Questions and answers on a nanobody against a Sphingomonas phage head closure protein

The target is a phage head closure protein from Sphingomonas, and the sequence shown may be a single domain of it. Proteins of this family help to close the DNA-filled phage head where the tail joins. The binder is a nanobody, a single antibody domain that meets its target mainly through three loops, CDR1, CDR2 and CDR3.

Target sequence: MPLRPGDLRQRVTIQEVSETLNAGGGKTKAWNDVATVWAQVTPSSGGEAFAQGVARNTQFYKVLIRYRAGVTPRNRMVWNGQPLNIRTCSDPDGTREALQMMAESGSPEPA

Starting nanobody sequence: QVQLVEYGGGSVQAGGYLRLSCVASGSTFPIDEMGWYRQAPGKERELVASIYIEGGTYYADSVKGRFTISRDNAKNTVYLQMNSLKPEDTAVYYCAAIPDTPDGRRYWGQGTQVTVSS

Folding the sequences together gives this model.
């Protein structure tokens, strides 16, 4: 899907998790900022109904950014202070122009 | 608006090395991604390596461990150190850059020839 001028009007921050061992042998997680990029953020219908096995209010978003290598569902995004958990990443045209993601708010953070 | 000038191409023997550089000018915005593509005769242009303003990198499998990309953000300059060169690395190498703007167009240099003889 080609990007058009003005389509990307939101700012999102991509984060990555880091883990360190604590003194008890467990893991401490932290989210670190990787990049802040221009994005299109669009609510996706039907996501709340599909999440029936999880007792929470969730909203799915389609997030479109300029193509960027290294973004996976292990990352998350922050948009307007709200964490968005990345569920899928794809290059819709295979041309390395755009990265399309489906992201979920209000769910538990990925491991 | 963004102009890219490549330096450092040339001819070397197999096993040799070259260092490419590319200077971006004319952008009023930070350059988010800079990178190197290459095109051999009769083949499609392919991404070789890229680097983001935050330091993240990508390498094509064919060059991992042999090529190193780096950048100087203050000079809007990207570098490609090419070691252990092989004849299959022969191509025109193009610099590319994407400013951090909503329309995010990729800009291209005119290319520099790299020739690796066996």
């Amino acid at each position: 899907m080609p990007l058009r001028p003005g389509d990307l009007r939101q700012r999102v921050t991509i984060q990555e998790v880091s883990e360190t061992l604590n003194a008890g042998g467990g893991k401490t997680k932290a989210w670190n900022d990787v990049a802040t990029v221009w994005a299109q953020v669009t609510p996706s219908s039907g996501g709340e109904a599909f999440a029936q096995g999880v007792a929470r209010n969730t909203q799915f978003y389609k997030v479109l950014i300029r193509y960027r290598a290294g973004v996976t569902p292990r990352n998350r995004m922050v948009w307007n202070g709200q964490p968005l958990n990345i569920r899928t990443c794809s290059d819709p045209d295979g041309t390395r122009e755009a990265l399309q993601m489906m992201a979920e708010s209000g769910s538990p953070e990925p491991a | 608006q963004v102009q890219l000038v490549e330096y450092g191409g040339g001819s070397v023997q197999a096993g040799g090395y070259l260092r490419l550089s590319c200077v971006a000018s004319g952008s009023t915005f930070p350059i988010d991604e800079m990178g190197w593509y290459r095109q051999a005769p009769g083949k499609e242009r392919e991404l070789v390596a890229s680097i983001y303003i935050e330091g993240g990198t990508y390498y094509a499998d064919s060059v991992k461990g042999r090529f190193t990309i780096s950048r100087d953000n203050a000079k809007n300059t990207v570098y490609l150190q090419m070691n252990s060169l092989k004849p299959e690395d022969t191509a025109v190498y193009y610099c590319a850059a994407i400013p951090d703007t909503p329309d995010g167009r990729r800009y291209w240099g005119q290319g520099t020839q790299v020739t690796v003889s066996s």

Residues are numbered sequentially along each chain, not by an antibody scheme. The modelled site on the target combines strand residues (Arg11, Glu16, Val34, Ala35, Thr36, Trp38, Arg66) with loop residues (Pro5, Leu8, Tyr67, Arg68, Ala69, Gly70, Val71, Asn75, Arg96). It holds four arginines, one glutamate and several nonpolar surfaces. In the starting model, the binder's Asp32 in CDR1 and Glu54 in CDR2 form salt bridges with target Arg68, and Glu54 also packs against Val34 and Ala35. Tyr52 and Tyr58 in CDR2 lie against Arg68 and Ala69 respectively. In CDR3, Ile98 packs against Arg66, Asp100 forms a salt bridge with Arg11, and Pro102 rests on Trp38.

Both the structures and the effects described here are computed, with no experiment behind them. Each mutant is compared with the parent sequence, meaning the best design so far, and a substitution is carried forward only when it gives a new parent. All substitutions are in the nanobody.

Q: The first mutant carries Tyr58→Lys/Pro102→Asp, one substitution in CDR2 and one in CDR3. How does the pair affect the modelled interaction?

A: The modelled interaction gets much weaker, and the parent sequence stays as it was. In the parent, Tyr58 packs on target Ala69 and Pro102 on target Trp38. The model offers no dependable placement for either new side chain, so their contacts can't be read. One possible reason is that two charged groups replace two residues that had been making nonpolar contacts. Because the substitutions come together, the loss can't be divided between them.

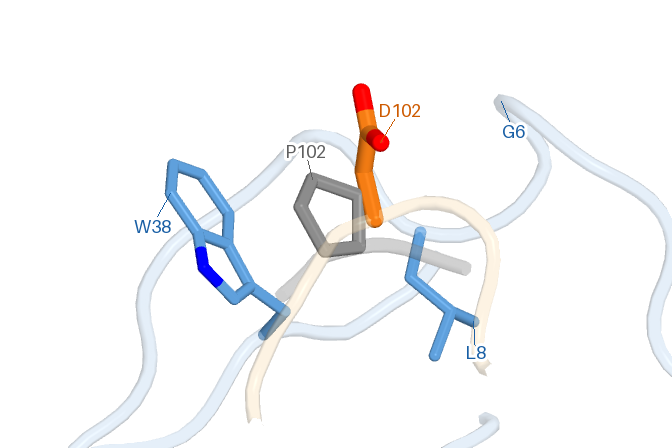
Close-up of Pro102→Asp near target residues Gly6, Leu8 and Trp38, with the old side chain in gray, the new one in orange and the target in blue. Dashes in these pictures mark polar contacts in a single prediction; some don't hold up in repeat predictions, and the text doesn't count them.

Q: Pro102→Tyr, in CDR3, is made alone. What does this mutant do?

A: It makes the modelled interaction weaker, so proline is kept. Pro102 packs on target Trp38, whereas the position of Tyr102 is not predicted reliably. An aromatic ring might have been expected to suit a tryptophan, but tyrosine is much larger than proline, and its bulk may not fit here.

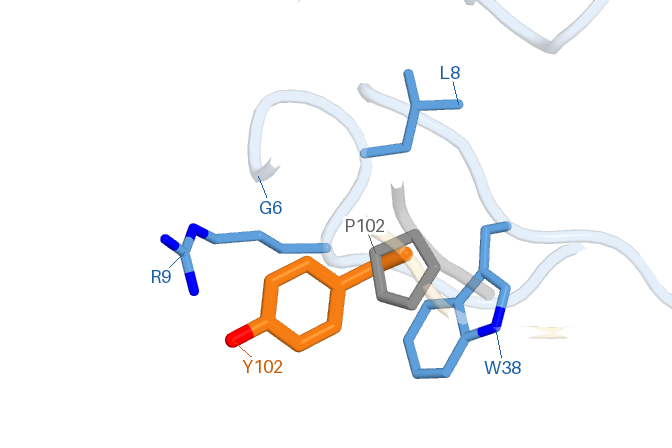
Close-up of Pro102→Tyr with target residues Gly6, Leu8, Arg9 and Trp38.

Q: Asp100→Ile swaps a charged residue in CDR3 for a nonpolar one. What is the effect?

A: The modelled interaction becomes far weaker, and Asp100 remains in the parent sequence. Asp100 forms a salt bridge with target Arg11. Isoleucine has no charge with which to replace it, which probably accounts for at least part of the loss. The model gives no trustworthy position for the new side chain.

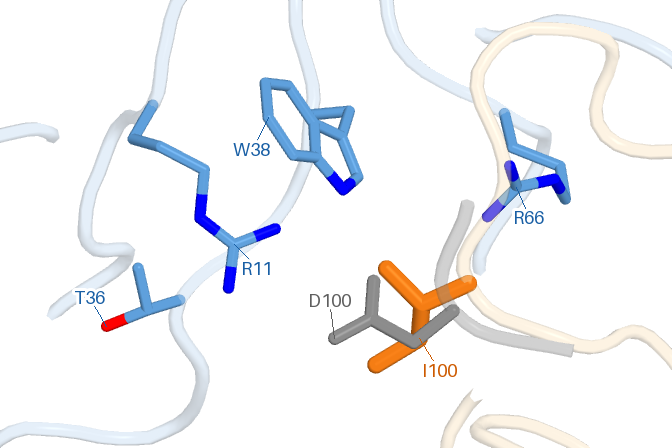
Close-up of Asp100→Ile, laid onto the earlier design's pose, with target residues Arg11, Thr36, Trp38 and Arg66.

Q: Ile98→Val trims a nonpolar CDR3 side chain slightly. Does the mutant differ from its parent?

A: Hardly at all: the modelled interaction is about as strong as before, and the parent sequence is retained. Ile98 packs on target Arg66, and so does Val98. The two side chains are similar in shape and polarity, so the smaller one seems able to do much the same job.

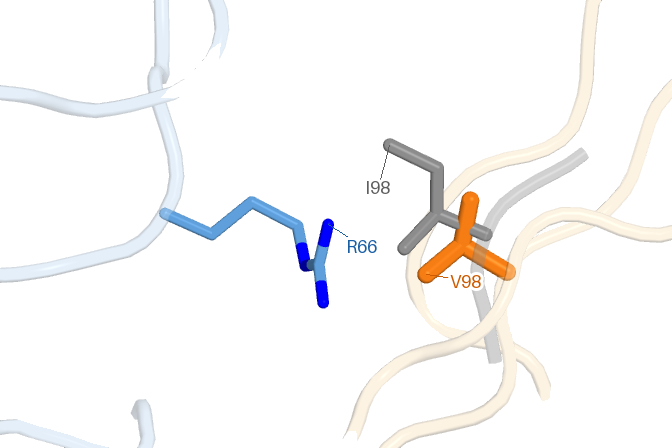
Close-up of Ile98→Val with target residue Arg66.

Q: Gly104→Glu adds a charged side chain to CDR3. What happens?

A: The modelled interaction gets stronger, and this mutant becomes the new parent sequence, so Glu104 is carried forward. Gly104 makes only marginal contact with target Arg66. Glu104 packs on target Leu8 and Arg66 and forms a salt bridge with Arg66. The binder's Glu33, in CDR1, also gains a salt bridge with that arginine. Added negative charge beside a positive residue is a likely reason for the gain.

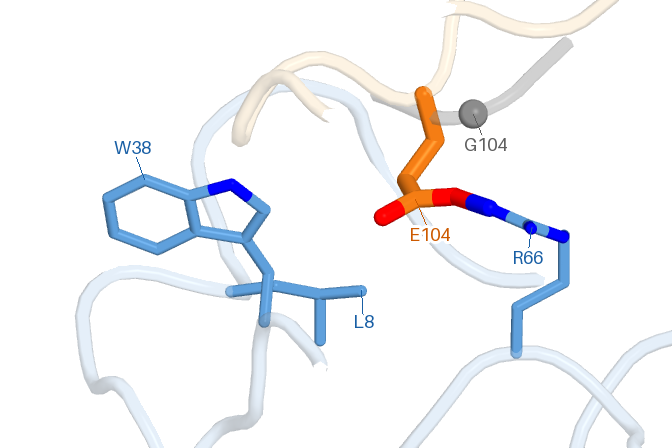
Close-up of Gly104→Glu with target residues Leu8, Trp38 and Arg66.

Q: With Glu104 in place, Tyr58→Glu is made in CDR2. How does this mutant compare?

A: The modelled interaction is essentially unchanged, and Tyr58 stays. In this parent, Tyr58 packs on target Arg96; Glu58 forms a salt bridge with the same residue. Elsewhere, however, the salt bridge between the binder's Asp32 and target Arg68 disappears. The gain and the loss may roughly cancel.

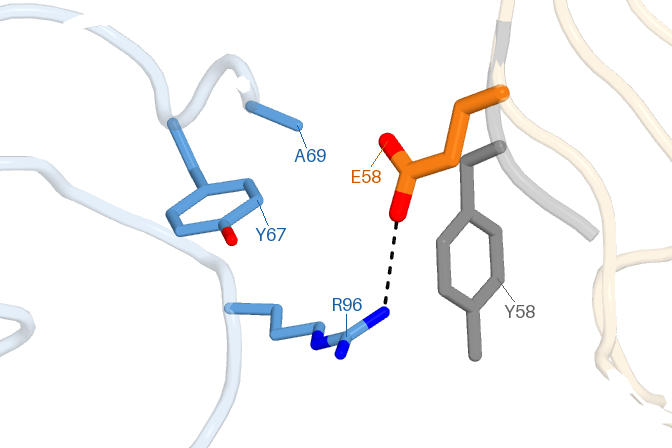
Close-up of Tyr58→Glu with target residues Tyr67, Ala69 and Arg96.

Q: The next mutant combines Tyr58→Glu/Ile98→Arg, in CDR2 and CDR3. What is the result?

A: The modelled interaction is far weaker, and neither substitution is kept. Tyr58 had packed on target Arg96 and Ile98 on target Arg66, but neither replacement can be placed with confidence. Since Tyr58→Glu alone makes little difference, suspicion falls on Arg98, which brings positive charge towards an arginine. This pair alone does not prove it.

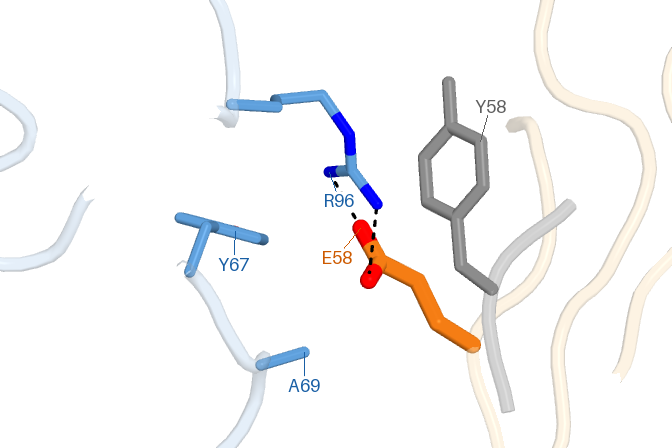
Close-up of Tyr58→Glu, from the mutant that also carries Ile98→Arg, with target residues Tyr67, Ala69 and Arg96.

Q: What does Ile98→Arg do by itself?

A: On its own it weakens the modelled interaction greatly, so Ile98 stays. This isolates the substitution and shows that it is enough to cause a large predicted loss. The nonpolar packing of Ile98 on target Arg66 gives way to a side chain with no reliable position. Repulsion between like charges is a reasonable explanation, and it also fits the tolerance of uncharged valine here.

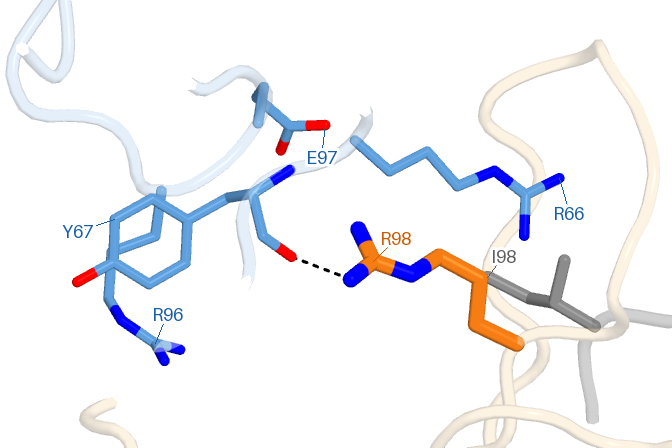
Close-up of Ile98→Arg with target residues Arg66, Tyr67, Arg96 and Glu97.

Q: Glu33→Ser replaces an acidic CDR1 residue with a small polar one. What follows?

A: A much weaker modelled interaction follows, and the parent sequence keeps Glu33. That residue forms a salt bridge with target Arg66. Serine is polar but uncharged, so it can't replace the salt bridge, which is the probable cause of the loss. Its own placement in the model is unreliable.

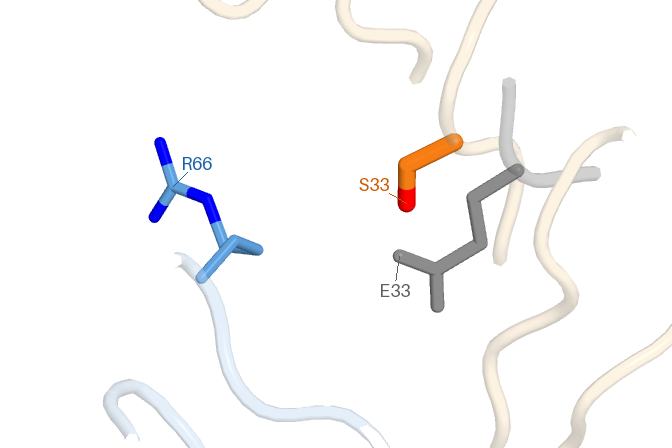
Close-up of Glu33→Ser with target residue Arg66.

Q: Gly56→Arg/Tyr58→Glu places two charged residues close together in CDR2. How does this mutant fare?

A: The modelled interaction gets stronger, and both substitutions enter the new parent sequence. Gly56 has no steady contact with the target. Arg56 forms a salt bridge with target Glu16, hydrogen-bonds to the backbone of Gly70 and packs on that glycine. Glu58 packs on target Ala69 and Arg96 and forms a salt bridge with Arg96. Tyr58→Glu alone is nearly neutral in the same parent, which hints that Arg56 matters, but Gly56→Arg has not been tried alone.

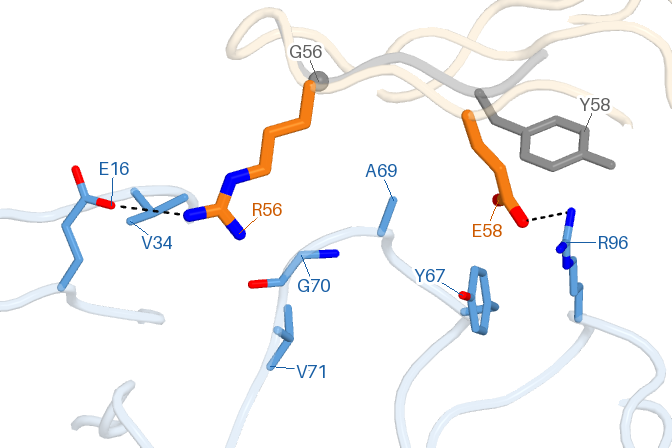
Close-up of Gly56→Arg/Tyr58→Glu with target residues Glu16, Val34, Tyr67, Ala69, Gly70, Val71 and Arg96.

Q: Arg56→Pro changes that CDR2 position again, leaving Glu58 in place. What is its effect?

A: The modelled interaction becomes far weaker, and Arg56 is retained. Pro56 barely reaches target Arg68, and all of the arginine's contacts with Glu16 and Gly70 are gone. Nearby, the binder's Glu54 packs on target Ala35 instead of Val34, and Glu58 gains a hydrogen bond to the backbone of Ala69. These changes evidently don't compensate. Loss of the positive charge opposite Glu16 is a likely contributor.

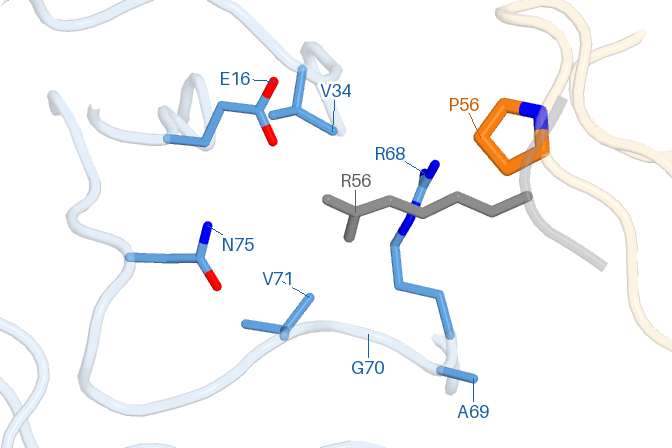
Close-up of Arg56→Pro with target residues Glu16, Val34, Arg68, Ala69, Gly70, Val71 and Asn75.

Q: Arg56→Leu keeps a sizeable side chain at the position but removes its charge. Does the mutant hold up?

A: It does not: the modelled interaction gets weaker, and the parent sequence stands. Leu56 only grazes target Arg68 and Ala69, and the contacts with Glu16 and Gly70 vanish. The salt bridge between the binder's Asp32 and target Arg68 is lost too, while Glu54 shifts its packing from Val34 to Ala35. As with proline, an uncharged side chain can't pair with Glu16, which probably explains some of the loss.

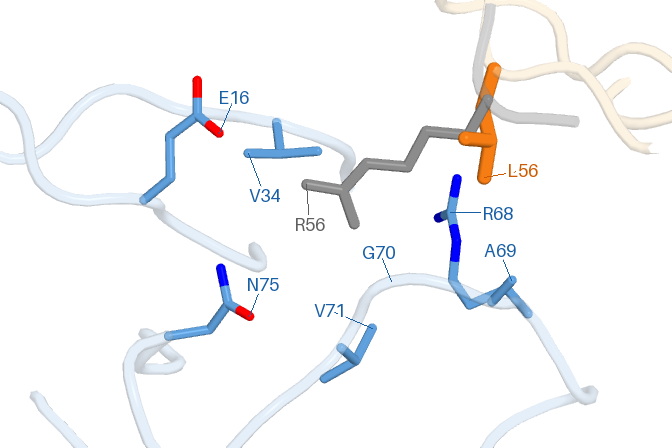
Close-up of Arg56→Leu with target residues Glu16, Val34, Arg68, Ala69, Gly70, Val71 and Asn75.

Q: Thr57→Ile/Pro102→Gly alters one residue in CDR2 and one in CDR3. What does this pair do?

A: Together they make the modelled interaction much weaker, and neither is carried forward. Thr57 has only a faint contact with target Ala69, and Ile57 has no steady one. Pro102 packs on target Trp38, whereas Gly102 makes only slight contact with Gly6, Leu8 and Trp38. Glycine's lack of a side chain may explain the poorer packing, but the share due to Thr57→Ile is unknown.

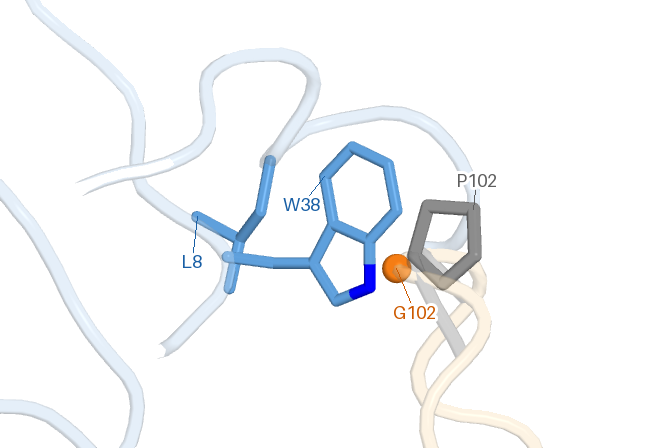
Close-up of Pro102→Gly, from the mutant that also carries Thr57→Ile, with target residues Leu8 and Trp38.

Q: Pro102→Tyr is tried again, now in a parent with Arg56, Glu58 and Glu104. What happens this time?

A: The modelled interaction is far weaker, so Pro102 remains. The packing of proline on target Trp38 is replaced by a tyrosine whose position can't be trusted. As in the earlier parent, the size of tyrosine is a plausible obstacle, though the contacts don't show why the loss is larger here.

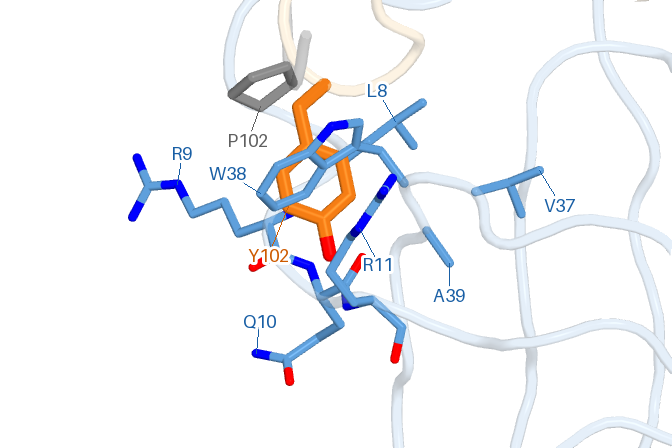
Close-up of Pro102→Tyr, laid onto the earlier design's pose, with target residues Leu8, Arg9, Gln10, Arg11, Val37, Trp38 and Ala39.

Q: Tyr52→Phe removes a single hydroxyl group from CDR2. Is the mutant any different?

A: The modelled interaction holds steady, and the parent sequence keeps Tyr52. The tyrosine hydrogen-bonds to the backbone of target Tyr67 and packs on target Arg68. Phenylalanine loses the hydrogen bond but keeps the packing. The shared aromatic ring may therefore matter more than the hydroxyl.

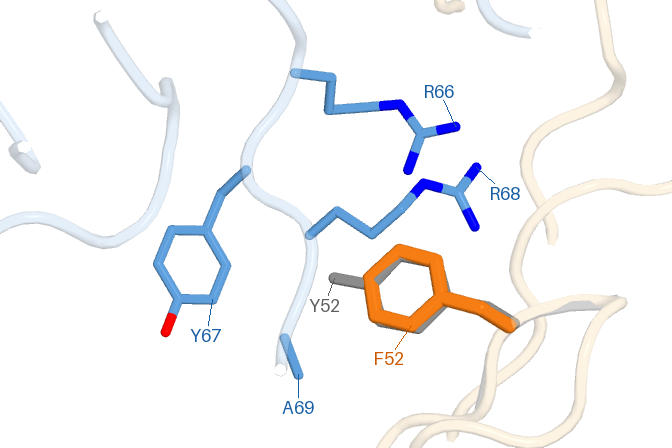
Close-up of Tyr52→Phe with target residues Arg66, Tyr67, Arg68 and Ala69.

Q: Glu58→Ile trades a charged CDR2 residue for a nonpolar one. Which way does the prediction go?

A: The modelled interaction gets stronger, and Ile58 joins Arg56 and Glu104 in the new parent sequence. Glu58 packs on target Ala69 and Arg96 and forms a salt bridge with Arg96. Ile58 gives up that salt bridge but packs on Tyr67 as well as Ala69 and Arg96. Wider nonpolar contact may outweigh the lost charge pairing.

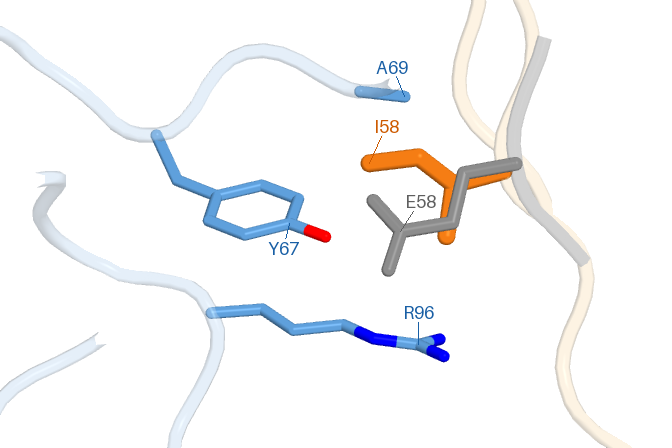
Close-up of Glu58→Ile with target residues Tyr67, Ala69 and Arg96.

Q: The last mutant carries Pro102→Tyr/Arg106→Glu, both in CDR3. How does it perform?

A: The modelled interaction is much weaker, and the parent sequence is unchanged. Pro102 again loses its packing on target Trp38, and Arg106 had no steady target contact to lose. Neither new side chain is placed reliably. Pro102→Tyr is unfavorable by itself in two earlier parents, so it probably contributes, but the effect of Arg106→Glu can't be separated.

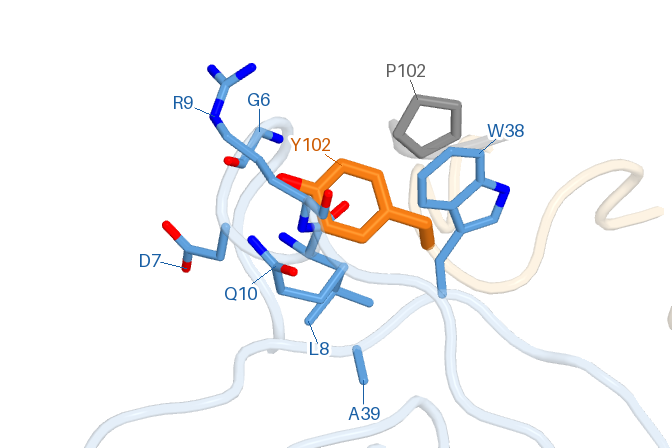
Close-up of Pro102→Tyr, from the mutant that also carries Arg106→Glu, laid onto the earlier design's pose, with target residues Gly6, Asp7, Leu8, Arg9, Gln10, Trp38 and Ala39.

The best design overall is therefore the starting nanobody with Gly56→Arg, Tyr58→Ile and Gly104→Glu. Its modelled interaction is far stronger than that of the start, although confidence in the predicted interface is only moderate.

Final nanobody sequence: QVQLVEYGGGSVQAGGYLRLSCVASGSTFPIDEMGWYRQAPGKERELVASIYIEGRTIYADSVKGRFTISRDNAKNTVYLQMNSLKPEDTAVYYCAAIPDTPDERRYWGQGTQVTVSS

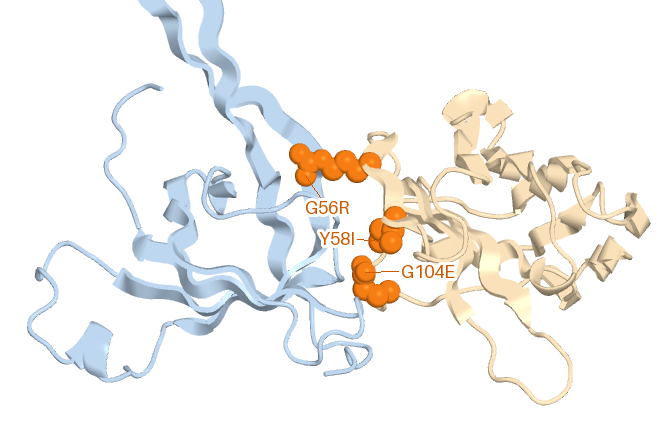
The whole final complex, with the target in pale blue, the binder in pale orange and the side chains that differ from the start shown as orange spheres.

What does this target want from a binder? The predictions favor acidic side chains facing its arginines. Glu33 and Glu104 pair with target Arg66, and Asp100 pairs with Arg11; replacing Glu33 with serine or Asp100 with isoleucine is costly. Asp32 and Glu54 also form acidic contacts in the final model, but neither has been tested by substitution.

Charge has to match its surroundings. Position 56 favors arginine, which faces target Glu16 and Gly70; leucine and proline both do worse. Position 98 favors a modest nonpolar side chain against Arg66, with isoleucine and valine about equal and arginine strongly unfavorable.

Not every place near an arginine needs an acid. At position 58, isoleucine is predicted to do better than glutamate, while glutamate and tyrosine are about equal in an earlier parent. Lysine there has been seen only in a pair, so its own effect is unknown. Position 52 favors an aromatic ring, as either tyrosine or phenylalanine.

Position 102 favors proline against Trp38. Tyrosine is best avoided there, and aspartate and glycine look doubtful, though each was tried only alongside another substitution. The separate effects of changing Thr57 and Arg106 remain open.